# Shaping a minibinder against a Kutzneria LuxR-family regulator

The target is a LuxR-family transcriptional regulator from Kutzneria, possibly just one domain of it. The site is a largely hydrophobic helical surface, bordered by charged side chains and a loop with exposed backbone.

Target sequence: MSTALATVSTIGPRTEQIFPVRLAVDDALTRDAVAQAITGHPRLRLTDAAASGEVLLAITTEVTDELLARITGDTAPPVLLVADRLGGRHLLRSLHAGVVSFLPRRSTDLTTITKALVTTAEGRSVLPPSVARLLVDHLRRIDHVLITTTGYGVAGLDAREVEVLRLVAQGAENADIARELKYSEHTIKRILKDLLSRHNLQNRAHAVAYALRIGAI

The starting binder has 63 residues, forming two helices joined by a loop: MSEEDKLLIFDLNLREIVEMASQIIELAEGSDLSEEEKKEIINKARKLIRKIEKKLEETLKKQ

Computed backbone of the complex, before any changes:
Amino acid sequence: MSTALATVSTIGPRTEQIFPVRLAVDDALTRDAVAQAITGHPRLRLTDAAASGEVLLAITTEVTDELLARITGDTAPPVLLVADRLGGRHLLRSLHAGVVSFLPRRSTDLTTITKALVTTAEGRSVLPPSVARLLVDHLRRIDHVLITTTGYGVAGLDAREVEVLRLVAQGAENADIARELKYSEHTIKRILKDLLSRHNLQNRAHAVAYALRIGAI
Amino acid sequence: MSEEDKLLIFDLNLREIVEMASQIIELAEGSDLSEEEKKEIINKARKLIRKIEKKLEETLKKQ
């Protein structure tokens, strides 16, 4: 029974978009609480299926590879990630998965979450200072690696070396790598020997750790 | 794997880093960070992009 009075400003829309929200919340109590908050919110609605203009809400104590794999997709919606712990290793993978807003779980109430969902769905981002510091630190690390390497590619590893190390990281043996990349096994051994020597690395496990540390794989 | 395939894989790795840095710029521009925090992130990301693009051009000219 609402009456639209002439005294209400009509500059800008009074009709606000209602954003579909999907949930990635494993804890049932948390899921029920946020679901109630979303259902009661005038600008949000729950959805089980992909929908135009949607936002994904992920809530976890610690960001894991499993969570990030579950939310990753080619056309994944913007994601609001609410978590207690987010390490630098998971920061870049979170961005790749579509995470554009971050909130700490421990100190964040439901009103803050629903406001951040609207912000995120509208194409803006909520970034706590700790996440901003992680972004700056990661950019600085990549810049430092690019400055200090004399080779090609990221951190002095060429494309051939990167592909070999990706397969090593997956547990492939030299014979498997040779078959996959269409080289001889002798060539794979030579590539590994040369990159170990050039970077003063002790063994293939050390090379994988190095490549992971610098973001090459 | 052909030399062309290796160059494409190499180029994609650096282009993936450029894409990530570009995403970080957009993230900061649309964020609730202070203008000083935004400026720091954006300037560092832009500088990184320029360095990588220069390396990509130099690498491709060698081929």

Initially, the binder's loop runs along target S125 to L127, while its helices cover target L95, L135, L139, I142 and L146. All structures and changes in binding described here are computed predictions, not measurements. Each mutant is compared with the parent sequence, meaning the best design so far.

## The loop and the two helices

What happens with D32E in the binder's loop and K51I in helix 2? The mutant ranks far worse. In the parent sequence, D32 hydrogen-bonds to the backbone of target S125 and L127, and K51 forms a salt bridge with target D143. Isoleucine cannot make that bridge, but the mutant has no reliable placement, so either replacement could be responsible.

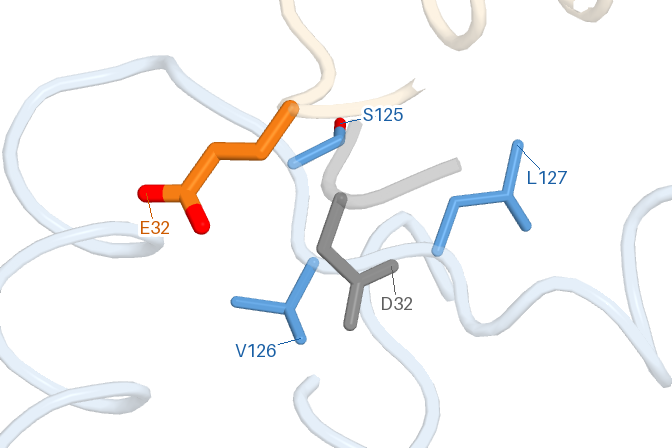
D32E beside target S125, V126 and L127, with the old side chain gray, the new one orange and target residues blue. Each close-up shows one of several predicted models, with close polar atoms joined by dashes; the description keeps to bonds found in a majority of the models.

Does helix 2 take to the hydrophobic pair E40I and A45M? These are predicted to be strongly deleterious. Binder E40 originally rests against target V136, and A45 against L139; afterward, the binding arrangement is uncertain. Methionine may be too large for the alanine's space.

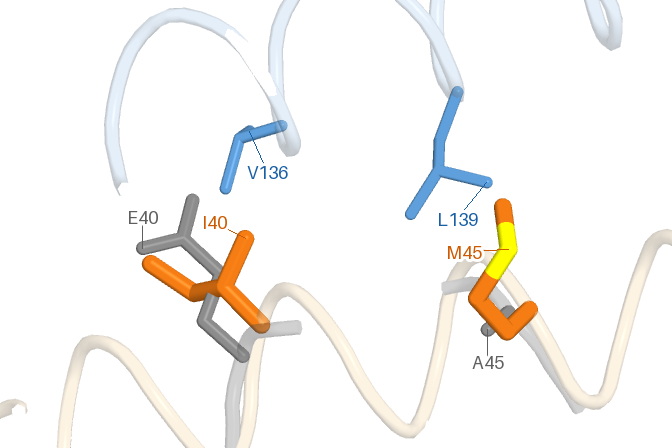
A45M and E40I laid onto the earlier pose, near target V136 and L139.

What about F10Y in helix 1 with K55Q in helix 2? The ranking hardly moves, and the parent sequence stays. Neither ring at position 10 holds a steady contact, and position 55 merely goes from grazing target G151 to grazing T150 and Y152. The binder shifts, and its K51 loses packing against target D143 at little apparent cost.

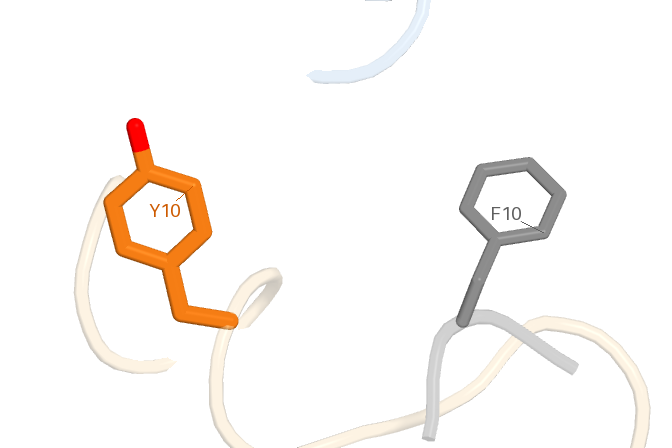
F10Y, with the old binder laid onto the new pose and no target residue near enough to draw.

How does the loop respond to D32N and L33F? This mutant is a better predicted binder and becomes the parent sequence. N32 preserves the aspartate's backbone hydrogen bonds and its contact with target V126. F33 keeps the leucine's contacts with target L127 and A132 and also reaches V131 and L135, suggesting that the ring fills this hydrophobic patch more fully.

The binder also shifts: D5, L8 and E37 meet target V145, I142 and A132, respectively, while binder S31 loosens its contacts. Neither replacement can claim the gain alone.

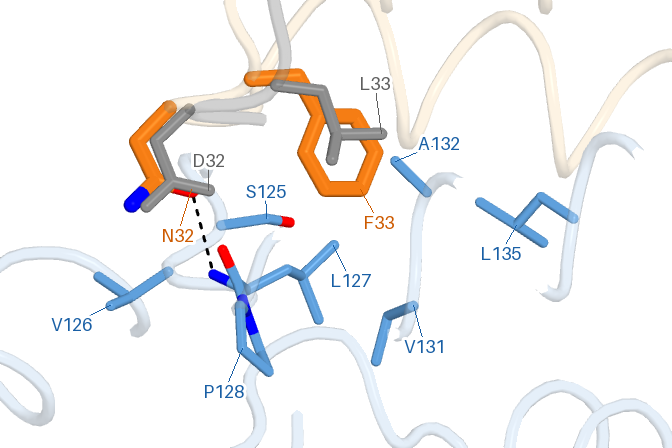
L33F and D32N beside target S125 to P128, V131, A132 and L135.

What if F10V shrinks a helix 1 side chain while E40K reverses a helix 2 charge? The result ranks much worse. In the current parent sequence, F10 lies against target H199 and Y210. The mutant sits differently altogether, with V10 bonding backbone to backbone with target S125, and K40 losing the glutamate's contact with target V136. The rearrangement obscures which replacement matters more.

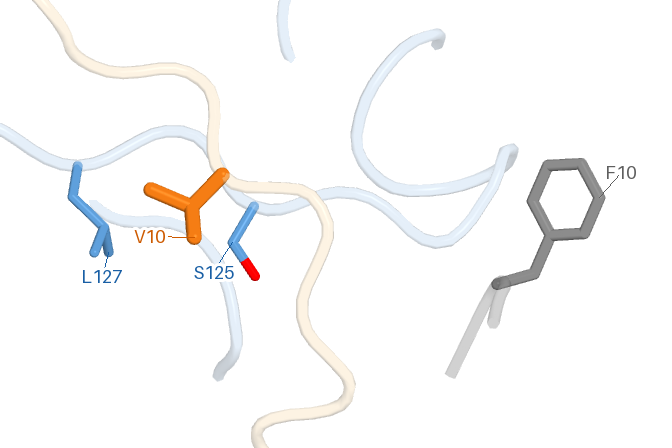
F10V near target S125 and L127, with the old binder laid onto the new pose.

How do the conservative replacements L12M in helix 1 and N32Q in the loop fare? They give a far poorer predicted binder. Position 12 loses only a glancing contact with target G156. Q32 still bonds to target L127 but loses the backbone pairing with S125, and the binder shifts, releasing target V145 and I142. Glutamine's extra methylene may upset the alignment of the two loops.

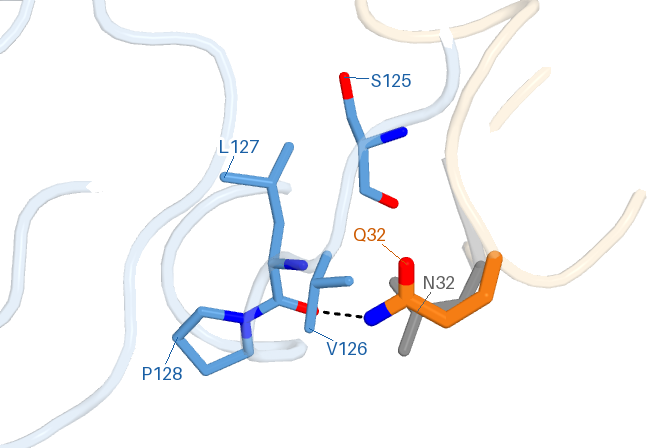
N32Q beside target S125 to P128, with the old binder laid onto the new pose.

## The helical faces and their charged edges

What comes of N13Y in helix 1 and K51R in helix 2? The pair is predicted to be beneficial, and both are carried forward. Where N13 has no stable partner, Y13 lies against target A155 and G156, small residues that may let a flat ring come close. R51 retains the salt bridge to target D143 and adds contact with I147.

As the binder shifts, M1 and I9 meet target G215 and I214, and binder K55 bonds to the backbone of target L146. Binder D5 and L8 give up contacts, including a salt bridge from D5 to target R141.

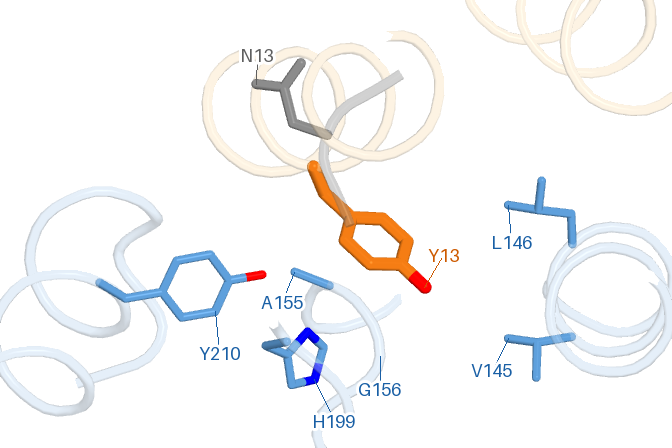
N13Y among target V145, L146, A155, G156, H199 and Y210.

Suppose helix 1 loses a ring through Y13T while helix 2 gains one through I41W: what follows? The mutant ranks far worse. The binder adopts another orientation, in which T13 lacks the tyrosine's contacts and W41 lacks the isoleucine's hold on target A132 and L135. Threonine may be too small, tryptophan too bulky, or both.

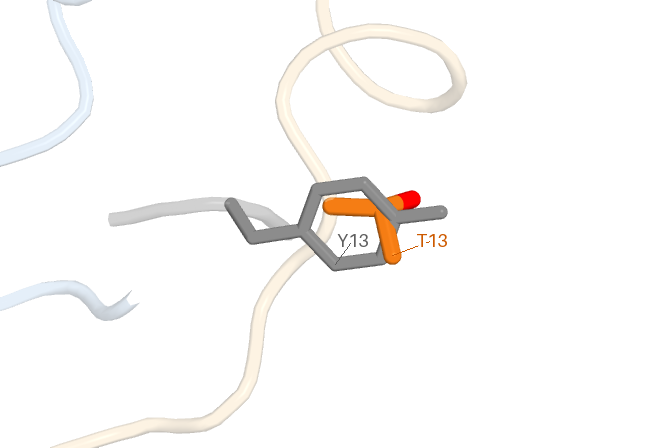
Y13T, with the old binder laid onto the new pose and no target residue within drawing distance.

What is the effect of L14A in helix 1 with R51F in helix 2? It is predicted to be deleterious. Alanine forfeits a faint contact with target L146. F51 lies against target Y152, G153 and V154 instead of D143 and I147. The lost salt bridge plausibly outweighs this packing, even though binder E40 gains a bridge to target R133.

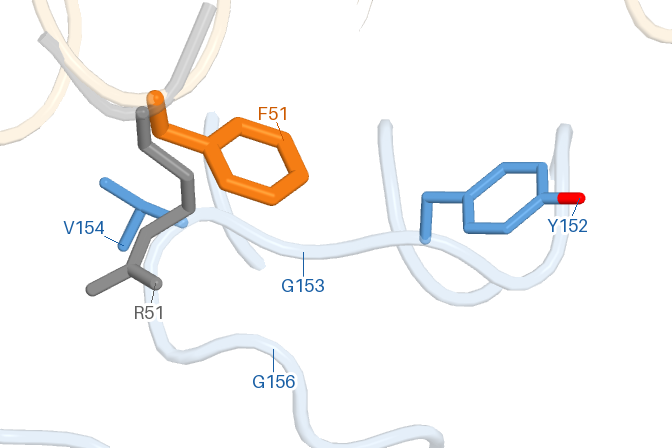
R51F near target Y152, G153, V154 and G156, with the old binder laid onto the new pose.

How does helix 1 handle L7M and the charge reversal E16R? The prediction is neutral, and neither is kept. M7 sits more fully against target Y152 than leucine does, while R16 loses the salt bridge to target R213 and approaches the like-charged R166. New contacts, including binder Y13 with target V154 and A216, may offset that cost.

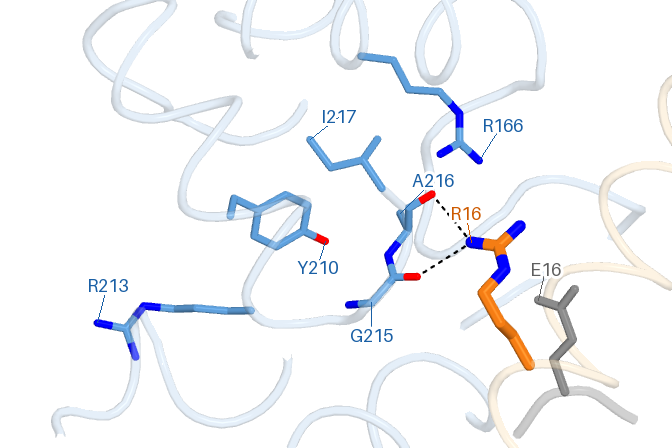
E16R among target R166, Y210, R213 and G215 to I217.

And if E16R comes instead with F33M in the loop and I41V in helix 2? This combination ranks worse. R16 swaps the salt bridge for a hydrogen bond to the backbone of target G215. M33 keeps target L127 and A132 but loses V131 and L135, while the shorter V41 also loses target L135 and only skims the surface. Since E16R appears in a neutral mutant, thinner hydrophobic packing is the likelier cause.

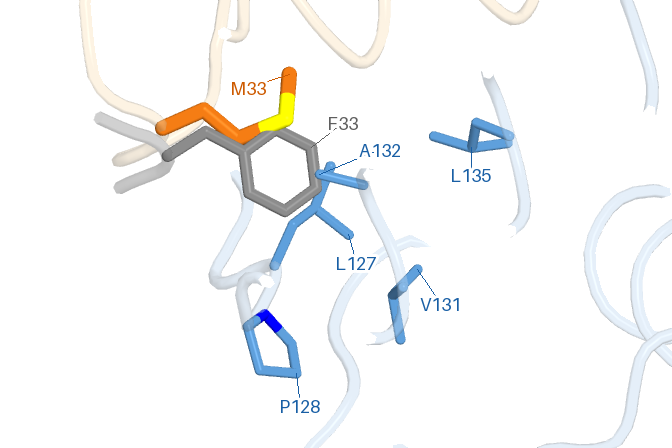
F33M beside target L127, P128, V131, A132 and L135.

What do A45P and R51K do in helix 2? They yield a much poorer predicted binder. No dependable arrangement emerges to show what becomes of alanine's contact with target L139 or arginine's with D143 and I147. Lysine supports the salt bridge in earlier designs, so suspicion falls on proline, which lacks the backbone hydrogen-bond donor a helix needs.

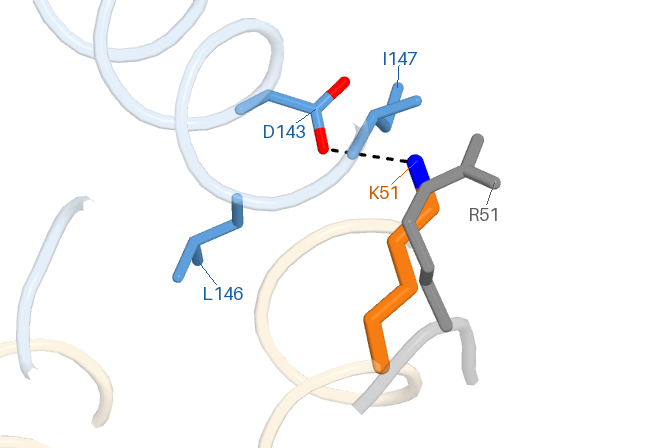
R51K beside target D143, L146 and I147.

## The turn and the surfaces around it

What follows from E3L and G30V in helix 1, together with F33Y in the loop? The trio is predicted to be highly deleterious. In the parent sequence, E3 touches target Y152, G30 pairs with the backbone of target S125, and F33 covers its hydrophobic patch. The mutant cannot be placed with confidence. Valine might strain the turn, or tyrosine might bury an unpaired hydroxyl.

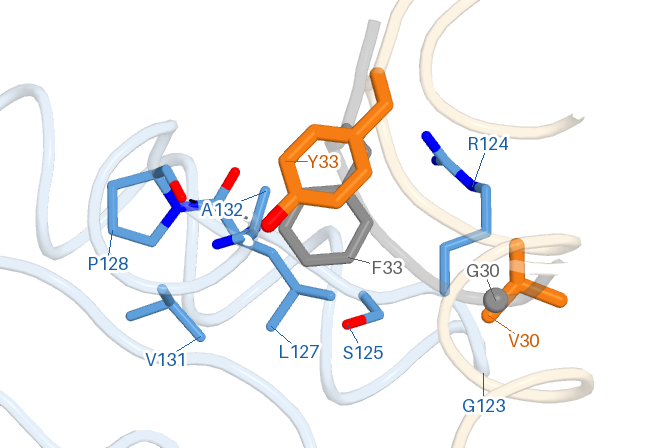
F33Y and G30V near target G123 to S125, L127, P128, V131 and A132.

How do the charges introduced by S31K in the loop and R51E in helix 2 play out? The mutant ranks far below the parent sequence. The binder sits differently, and neither new residue finds a lasting partner. S31 has only slight contacts with target S125 and L127 to lose, whereas glutamate at 51 would probably repel target D143.

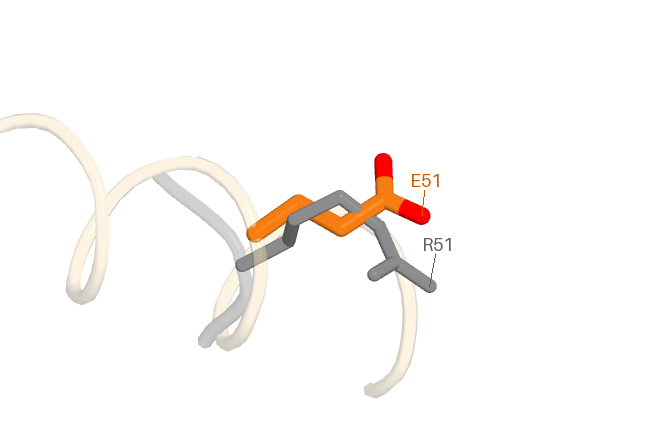
R51E, with the old binder laid onto the new pose and no target residue close enough to show.

Does it matter if L7A trims helix 1 and E40Q removes a charge from helix 2? The pair is predicted to be neutral, so the parent sequence stands. A7 settles against target Y152, which leucine only brushes, while Q40 eases away from target V136, and binder F10 picks up target A155. The negative charge at 40 appears dispensable here.

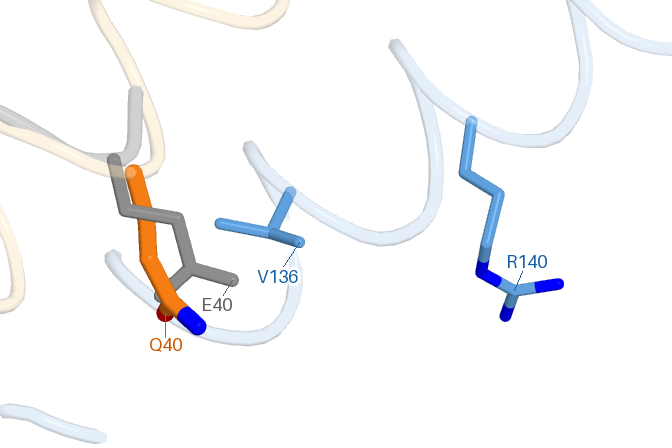
E40Q beside target V136 and R140.

What about E16Q in helix 1, F33Q in the loop and K62R in helix 2? Together they make a far poorer predicted binder. Q16 loses the bridge to target R213, while R62 firms up a light contact with target Y152. Of the ring's partners, Q33 retains only target L127, and binder I41 loses target L135. Polar glutamine seems ill suited to this hydrophobic patch.

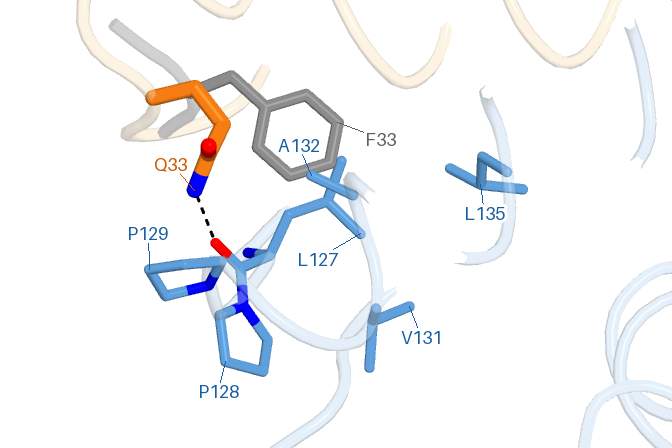
F33Q near target L127 to P129, V131, A132 and L135.

Where do L27F in helix 1, N32R in the loop and I41L in helix 2 leave the design? It ranks much worse. In the parent sequence, L27 fits against target V100 and L127, N32 bonds to the target loop, and I41 meets target A132 and L135. Crowding by the larger residues is plausible, but the mutant's position is too uncertain for contacts to explain the result.

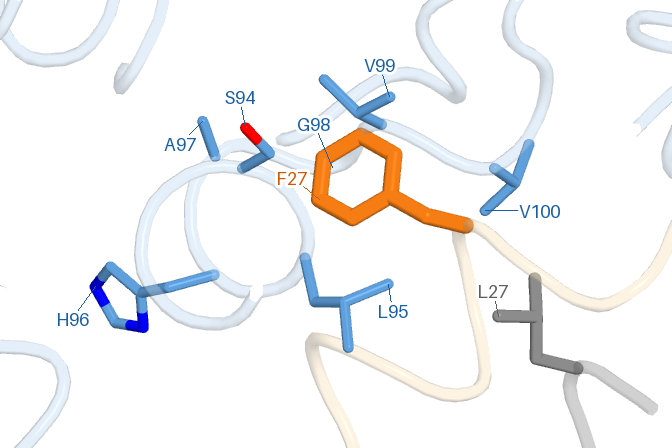
L27F laid onto the earlier pose, near target S94 to V100.

What happens when E37D, K44Q and I52A shorten side chains along helix 2? The mutant ranks better, and all three are kept. D37 maintains contact with target A132. Q44 keeps target L139 and trades V136 for R140, beside which a neutral amide may be more comfortable than lysine. A52 largely withdraws from target L146 while binder L14 and L48 close against it, perhaps using the freed space. The individual contributions remain unresolved.

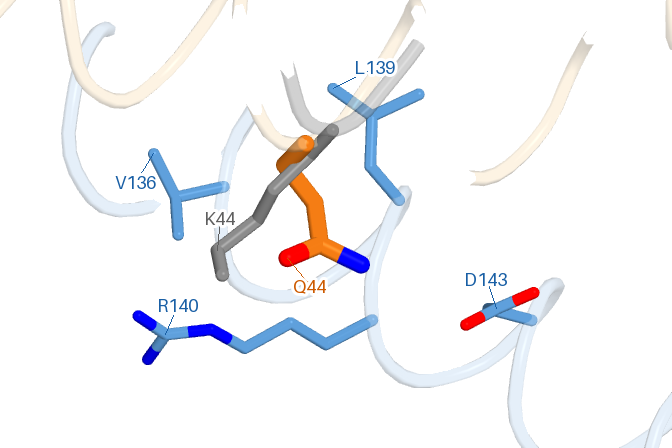
K44Q beside target V136, L139, R140 and D143.

## The interface as a whole

The best design carries N13Y, D32N, L33F, E37D, K44Q, K51R and I52A. It ranks far better than the start, and its interface is confidently predicted.

Final sequence: MSEEDKLLIFDLYLREIVEMASQIIELAEGSNFSEEDKKEIINQARKLIRRAEKKLEETLKKQ

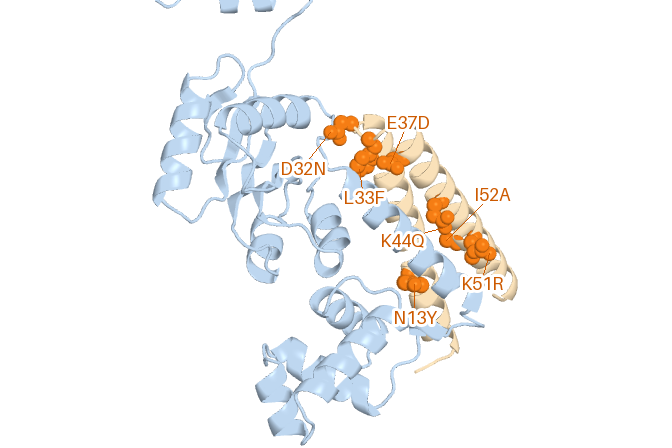
The final complex, with the target pale blue, the binder pale orange and side chains that differ from the start as orange spheres.

What, then, does this target want? The predictions favor backbone pairing of binder G30 and a short polar residue at 32, asparagine or aspartate, with target S125. Next door, they favor phenylalanine at 33, spanning target L127, V131, A132 and L135. Binder I17, I24, L27, I41, A45 and L48 continue the hydrophobic face, with position 45 kept small.

Farther along, the favored design has aromatic rings at binder positions 10 and 13 against target V154 and its surroundings, a positive residue at 51 opposite target D143, and neutral Q44 beside target R140. Binder E16 and E40 bridge to target R213 and R140, though both positions, like position 7, tolerate some change in an earlier parent sequence.

The predictions disfavor mutants with longer side chains at 32, polar or slimmer ones at 33, replacements for I41, bulk or proline at 45, or no positive charge at 51. Because those replacements all come in combinations, the warnings that recur, at 32, 33, 41 and 51, deserve the most weight.